# Substitutions in a minibinder against a Streptomyces nuclear transport factor 2 family protein

Target sequence: MMNATPTHTPRAGELATKIVEAAGDPDTIASLISEDVTWWITPSIPAEIMESVTHGREAMRENLRRVFSTLYQTGTVRTVVHDAITEGNLGAARWTMTGKFANGALFENDYALWVEAKDGLVVRVWEYTDMAHSTAQSQAGIQS

Starting binder, 90 residues: LDPEFARDVREEYRRLKAEGNVLLFQVAIRSRAEEAADEAARAGDDDFDDDDFSAVDYNNLDDDDIDDLLARFPESQRERLLRFAKRILR

A model of the two together, with the target as the first chain:
């Protein structure tokens, strides 16, 4: 079938892309994840930022709200999705996020988001980034 | 303000600053302030505003600055700060 009209159910890679594009908007991200979502982040991310595993939409909405309001300068975060893939209920997006940390340091971080979709929502998330690079950038421009 | 608690927070700040990680101190304080503001709003108390913590220059805090920062939290929230500081000290 060349191009069937979709039933308005986004594919897993499209859901991953939508989550990434909604960076800085916890309510939009919450609308894309299930009530019982499990969101895993690489354990190299300090617990001051977020716990390694979050269960539930509302807990994740709260975590995202705090991260975007405390870690970054409001209005400076931009995302560029480089590619996304879908295979069955699994999806992934590879992206770059740029902006300013709350301390004023500039950052450019590469990420991968892996998702599992069910019934048009994301039910599991695995988030990866290079925290050594992120930390080094957060220290740049503070002092010599 | 509990002097032992204030000392523990000052020591944590100095450790984080020596490691180049003042941003983590800033995130920890800002996150607790937001949580305190949310709790105050649910109780119908709008006297506490977490915006006061966003303008702070966290890179250059001395002991008096840290004491002033801690004193901005309502007294009812200060025990939660103690548990919070103990978590980040580990």
């Amino acid at each position: 079938m060349m191009n069937a009209t979709p039933t308005h159910t986004p594919r897993a890679g499209e859901l991953a892309t939508k989550i990434v594009e909604a960076a800085g908007d916890p309510d939009t991200i919450a609308s894309l994840i299930s009530e019982d979502v499990t969101w895993w982040i690489t354990p190299s991310i300090p617990a001051e930022i977020m716990e390694s595993v979050t269960h539930g939409r509302e807990a994740m909405r709260e975590n995202l709200r705090r991260v975007f309001s405390t870690l970054y300068q409001t209005g400076t975060v931009r995302t560029v999705v480089h590619d996304a893939i879908t295979e069955g209920n699994l999806g992934a997006a590879r992206w770059t996020m740029t902006g300013k940390f709350a301390n004023g340091a500039l950052f450019e971080n590469d990420y991968a988001l892996w998702v599992e979709a069910k019934d048009g929502l994301v039910v599991r998330v695995w988030e990866y980034t290079d925290m050594a690079h992120s930390t080094a950038q957060s220290q740049a421009g503070i002092q010599s | 303000l509990d002097p032992e608690f204030a000392r523990d927070v000052r020591e944590e700040y100095r450790r984080l600053k020596a490691e180049g990680n003042v941003l983590l101190f800033q995130v920890a304080i800002r996150s607790r302030a937001e949580e305190a503001a949310d709790e105050a709003a649910r109780a119908g108390d709008d006297d506490f505003d977490d915006d006061d913590f966003s303008a702070v220059d966290y890179n250059n805090l001395d002991d008096d600055d840290i004491d002033d920062l801690l004193a901005r939290f309502p007294e009812s929230q200060r025990e939660r700060l103690l548990r919070f500081a103990k978590r980040i000290l580990r």

The site on this nuclear transport factor 2 family protein included a helical stretch bearing E62, R65, R66, S69, T70 and L71, and a loop running from P46 to E51. Target F101 and N103 lay in another loop, and S138, Q139 and I142 in a helix.

The starting binder mainly used helix 2, which laid L23, L24, V27 and R30 against the target and paired E34 and D38 with target R66. All structures and binding effects described here came from computational prediction, not from experiments.

Each step was compared with the incumbent, the best design so far. Below, residues belong to the binder unless marked as the target's.

## Step 1: S to N at position 31, N to V at position 59

Predicted affinity hardly moved, so the starting design stayed. In helix 2, S31 had only grazed the target, whereas N31 hydrogen bonded to target T70 and the backbone of target E48. V27 lost its contact with target T70, perhaps offsetting that gain. Loop residue 59 rested on target I142 either way.

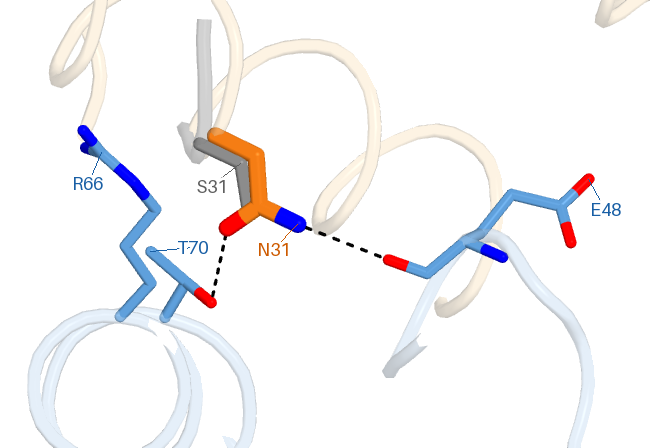
S to N at position 31 near target E48, R66 and T70, with the old side chain gray, the new one orange and target residues blue. Only one of the repeated predictions is pictured each time, with dashes for its possible hydrogen bonds; the text counts only contacts that most of the models share.

## Step 2: L to F at position 24, V to W at position 27

This pair decreased predicted affinity. L24 had fitted against target P46 and I49, and V27 against target T70 and L71. The variant could not be placed reliably, so crowding by the larger rings was only a plausible guess.

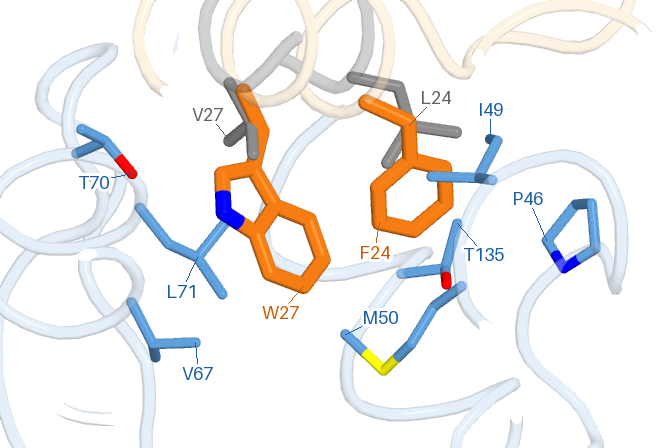
L to F at position 24 and V to W at position 27, near target P46, I49, T70 and L71.

## Step 3: S to V at position 31, E to K at position 34

Predicted affinity decreased here too, and no dependable binding geometry emerged. E34 had formed a salt bridge with target R66 and a hydrogen bond with target S69. Lysine may have been repelled by that arginine, although valine could also have contributed.

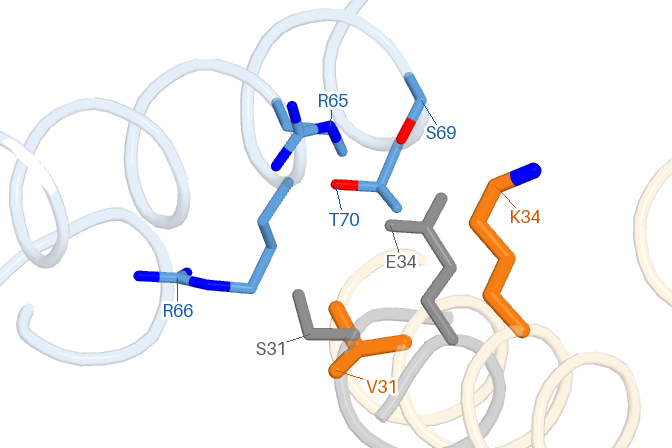
S to V at position 31 and E to K at position 34, beside target R65, R66, S69 and T70.

## Step 4: G to Q at position 20, D to Q at position 38

These substitutions left predicted affinity about level. Loop residue Q20 kept glycine's backbone hydrogen bond to target Q139 and added packing there. In helix 2, Q38 removed a repulsion with target E62 but surrendered the salt bridge to target R66, so gains and losses may have cancelled.

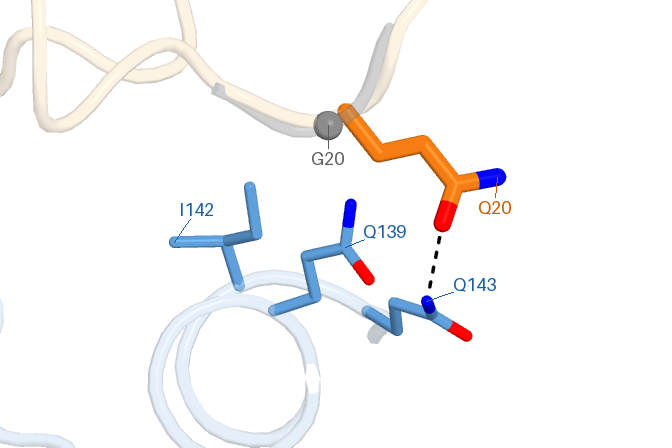
G to Q at position 20, with target Q139, I142 and Q143.

## Step 5: E to Q at position 34, E to Y at position 35

Again, predicted affinity was essentially unchanged. Q34 gave up the salt bridge to target R66 and hydrogen bonded to target R65 and S69. Where E35 had made little contact, Y35 lay against target E62 and R66, hydrogen bonding to the latter. The added contacts were not enough to displace the starting design.

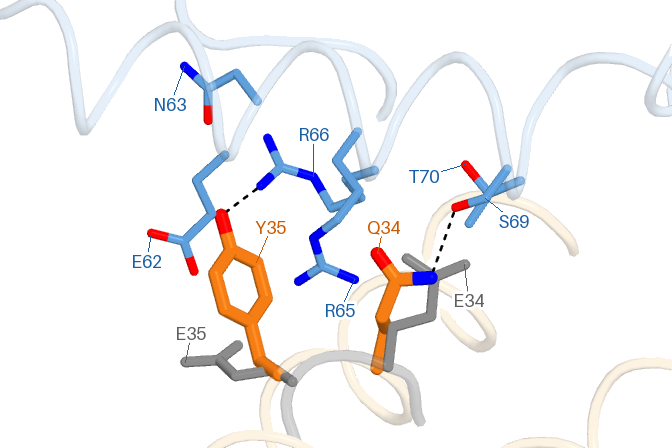
E to Q at position 34 and E to Y at position 35, near target E62, R65, R66 and S69.

## Step 6: E to K at position 12, E to F at position 34

Predicted affinity increased, making this variant the incumbent. In helix 1, K12 turned a repulsion with target E48 into a salt bridge. F34 traded glutamate's polar contacts for packing against target R65 and R66, whose long, flat-tipped side chains can suit an aromatic ring. S31 also gained a hydrogen bond to target R66. Either substitution could have driven the increase.

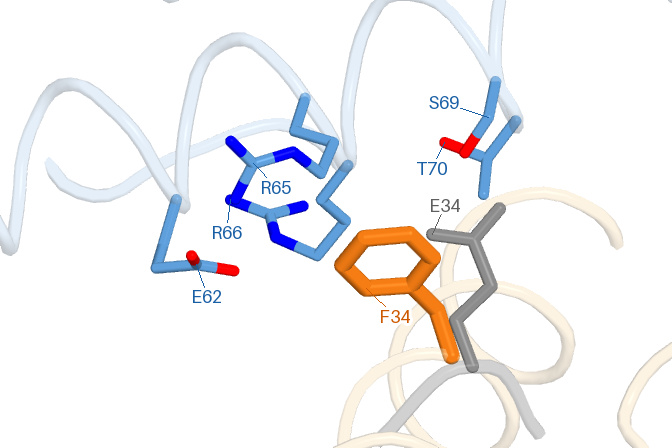
E to F at position 34, among target E62, R65, R66, S69 and T70.

## Step 7: N to D at position 59, I to E at position 88

A further increase in predicted affinity followed, and both substitutions were kept. Their own contacts did not explain it: residue 59 only brushed target I142 before and after, and loop residue E88 lost isoleucine's contact with target E48. The benefit may have been indirect, since F84 now leaned on target E48 and R87 formed a salt bridge with it.

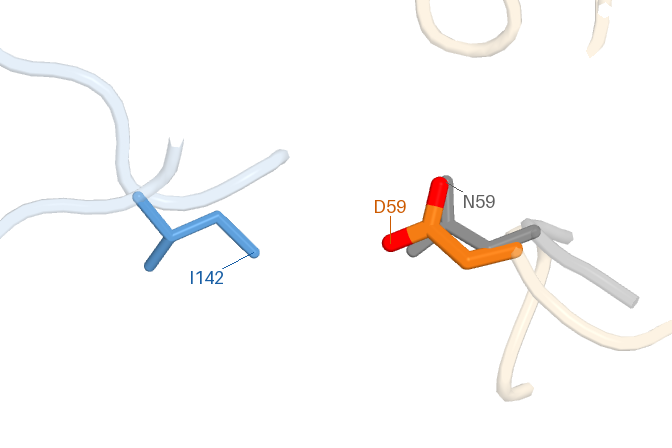
N to D at position 59, beside target I142.

## Step 8: S to E at position 31, F to H at position 84

Predicted affinity decreased sharply. E31 replaced serine's hydrogen bond to target R66 with a seemingly attractive salt bridge. However, H84 in helix 5 lost phenylalanine's packing on target E48, and the R87 bridge to that residue disappeared too. Loosening this grip on the target loop may have outweighed the new pairing.

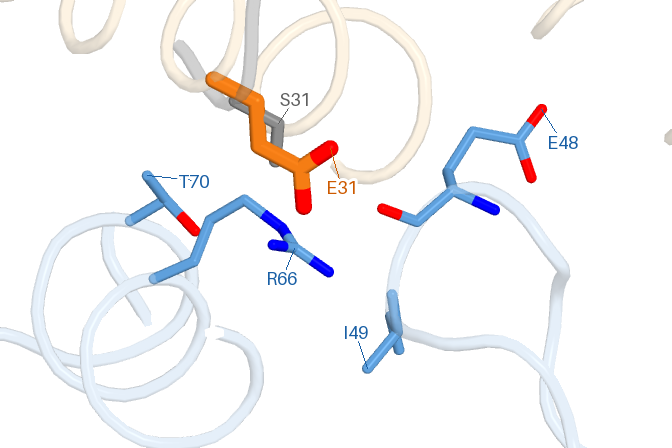
S to E at position 31, with target E48, I49, R66 and T70.

## Step 9: Q to W at position 26, S to N at position 31

The result was a large decrease in predicted affinity, with no trustworthy model of the complex. Q26 had skimmed target A102 and N103, while S31 had bonded to target R66. Asparagine had been tolerated in step 1, which cast suspicion on the bulky tryptophan, but that was before S31 acquired its hydrogen bond.

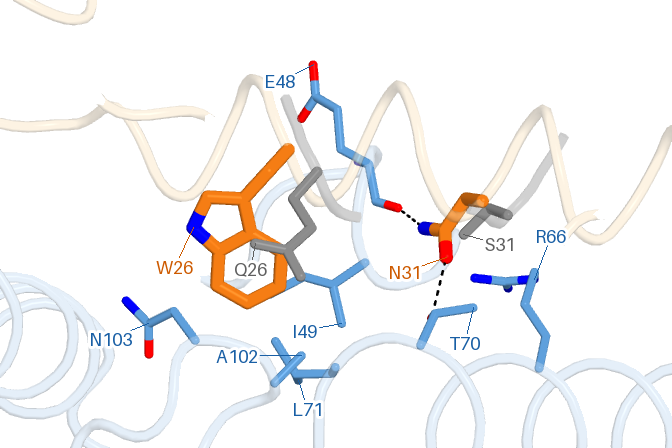
Q to W at position 26 and S to N at position 31, near target R66, T70, A102 and N103.

## Step 10: S to Y at position 31, R to H at position 87

Predicted affinity decreased steeply, and the binder's placement was uncertain. The substitutions removed both the serine that bonded to target R66 and the loop arginine that paired with target E48. Histidine, shorter and mostly uncharged, was probably a poor substitute in that salt bridge.

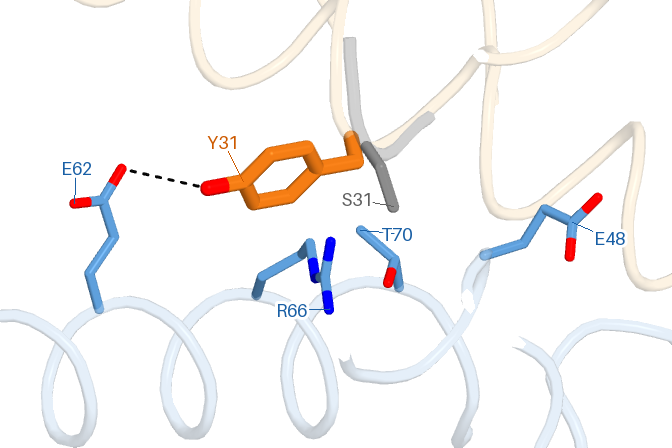
S to Y at position 31, with target E48, E62, R66 and T70.

## Step 11: S to M at position 31, R to Q at position 87

This combination also greatly decreased predicted affinity. M31 reached target I49, R66 and V67 but lacked serine's hydrogen bond, and neutral Q87 scarcely met target A47 and E48. Extra hydrophobic contact apparently could not repay the loss of the polar interactions.

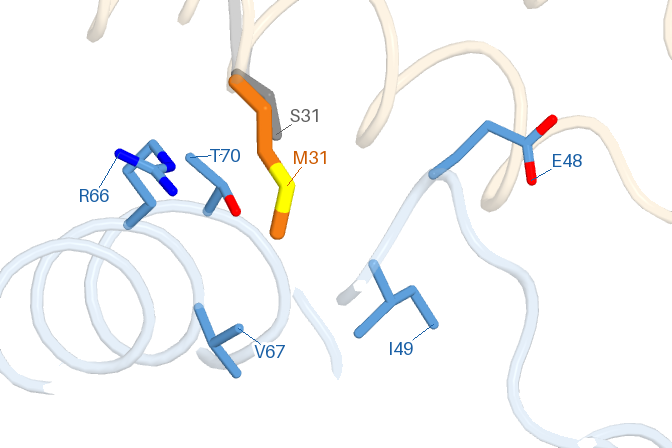
S to M at position 31, near target I49, R66 and V67.

## Step 12: L to I at position 23, F to E at position 34

A large decrease in predicted affinity resulted. I23 kept leucine's partners, target L71, F101 and N103. E34 formed a salt bridge with target R65, but the aromatic packing was gone, as was the S31 hydrogen bond to target R66. That pointed toward position 34, without excluding a poorer fit for isoleucine.

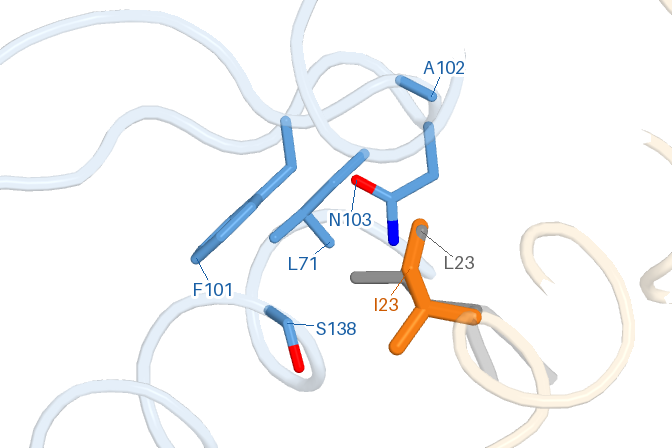
L to I at position 23, against target L71, F101 and N103.

## Step 13: D to K at position 38, F to L at position 73

Predicted affinity increased, and both substitutions entered the incumbent. D38 had sat near the like charge of target E62, whereas K38 formed a salt bridge with it. Elsewhere, R80 paired with target E51 and L23 reached target S138. Loop residue 73 had no lasting target contact in either form, so the charge reversal was the likelier cause, though it was not tested alone.

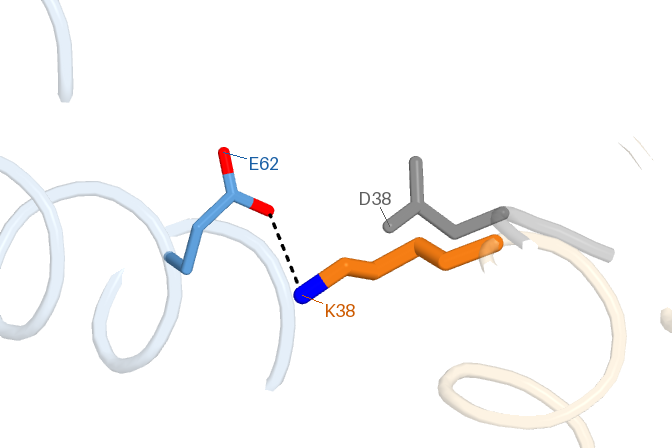
D to K at position 38, beside target E62.

## Step 14: F to E at position 34, K to D at position 38

Restoring these starting residues decreased predicted affinity heavily. D38 formed salt bridges with target R65 and R66 but again faced target E62, while E34 exchanged the ring's arginine packing for contacts with target S69 and T70. The S31 hydrogen bond and R80 bridge vanished as well. Matching the target's arginines with acids seemed the poorer use of this patch.

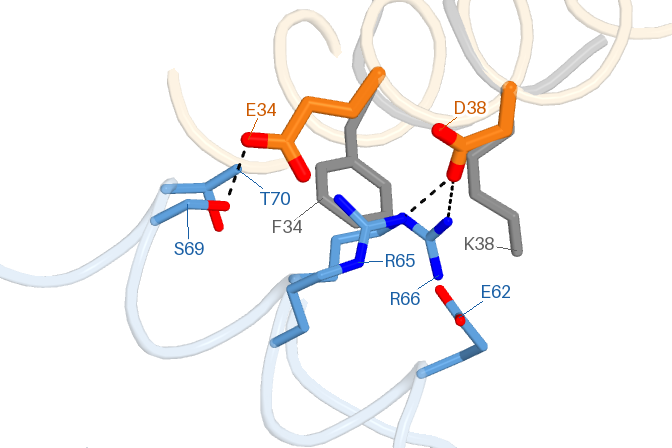
F to E at position 34 and K to D at position 38, with target E62, R65, R66 and S69.

## Step 15: R to L at position 30, S to Y at position 31

Predicted affinity decreased by a wide margin. L30 still touched target T70 but could not reproduce arginine's hydrogen bonds to the backbone of target S69 and T70. Y31 lay against target E48 and R66 without serine's hydrogen bond. Packing alone was apparently insufficient.

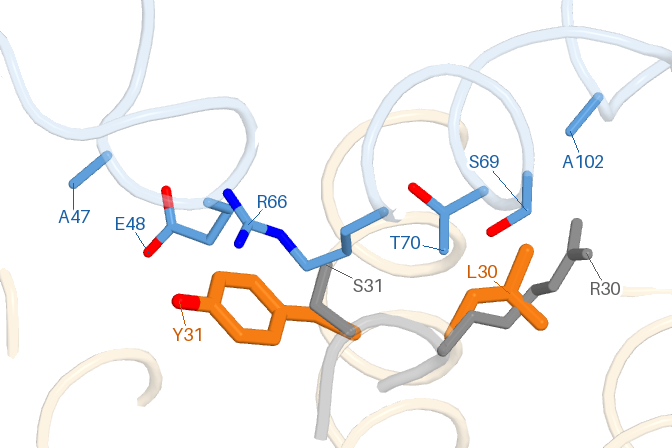
R to L at position 30 and S to Y at position 31, near target E48, R66, S69 and T70.

## Step 16: L to I at position 24, Q to A at position 26

These changes decreased predicted affinity. I24 retained leucine's contacts with target P46 and E48 and added target I49, while A26 lost only a marginal contact. The local changes offered little explanation, although the R80 bridge to target E51 was lost.

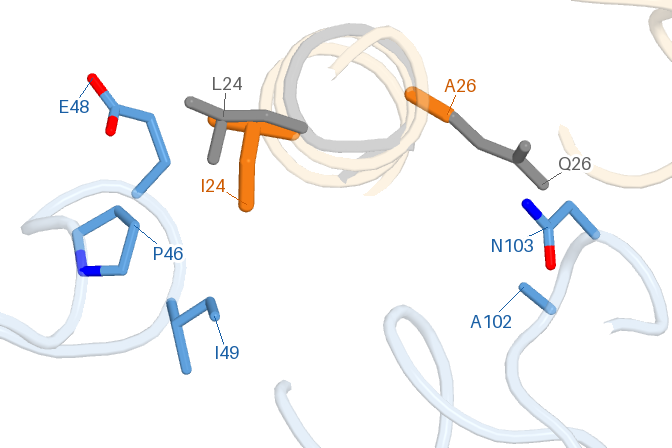
L to I at position 24 and Q to A at position 26, with target P46, E48, I49, A102 and N103.

## Step 17: G to Y at position 20, K to R at position 38

Predicted affinity decreased strongly, and the complex could not be modelled with confidence. G20 had made a backbone hydrogen bond to target Q139, and K38 had paired with target E62. Arginine preserved the charge, so tyrosine's bulk was a reasonable suspect, although step 4 had suggested that glycine itself was not essential.

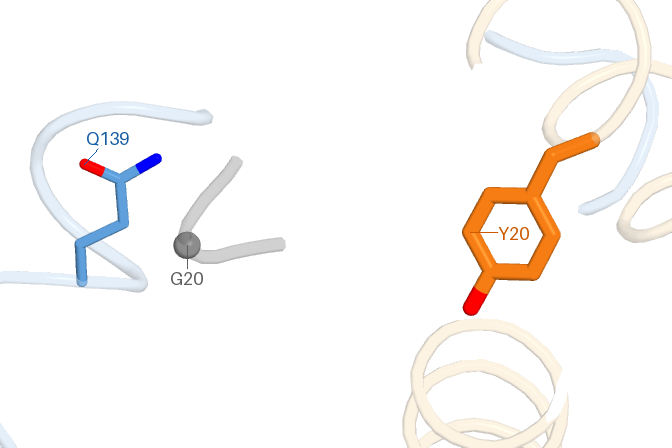
G to Y at position 20 near target Q139, with the variant superimposed on the earlier design's pose.

## The final design and what the predictions favored

The best design was the incumbent from step 13: LDPEFARDVREKYRRLKAEGNVLLFQVAIRSRAFEAAKEAARAGDDDFDDDDFSAVDYDNLDDDDIDDLLARLPESQRERLLRFAKRELR

It carried K12, F34, K38, D59, L73 and E88. Its predicted affinity was far above that of the start, and its interface was modelled with confidence.

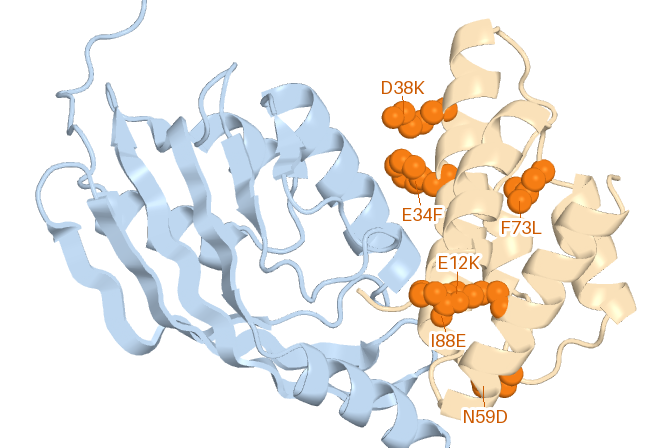
The whole final complex, with the target pale blue, the binder pale orange and side chains that differ from the start as orange spheres.

The predictions favored a helix with aliphatic side chains at one end: L23 against target L71, F101, N103 and S138, L24 against target P46 and E48, and V27 against target I49 and L71. Farther along, they favored hydrogen bonds from R30 to the backbone of target S69 and T70 and from a small S31 to target R66. An aromatic F34 over target R65 and R66 and a positive K38 facing target E62 completed that face.

Around the helix, E19 and G20 held target Q139 through backbone hydrogen bonds. The target's acidic loop took R80 at target E51, and F84 and R87 at target E48. The K12 salt bridge did not persist in the final model.

The predictions disfavored acids at positions 34 and 38, large aromatics at 20, 24, 26, 27 and 31, and the loss of R30, F84 or R87. No variant that replaced S31 increased predicted affinity. Because substitutions always came in pairs, these preferences remained inferences, but added packing repeatedly failed to compensate for lost hydrogen bonds and salt bridges.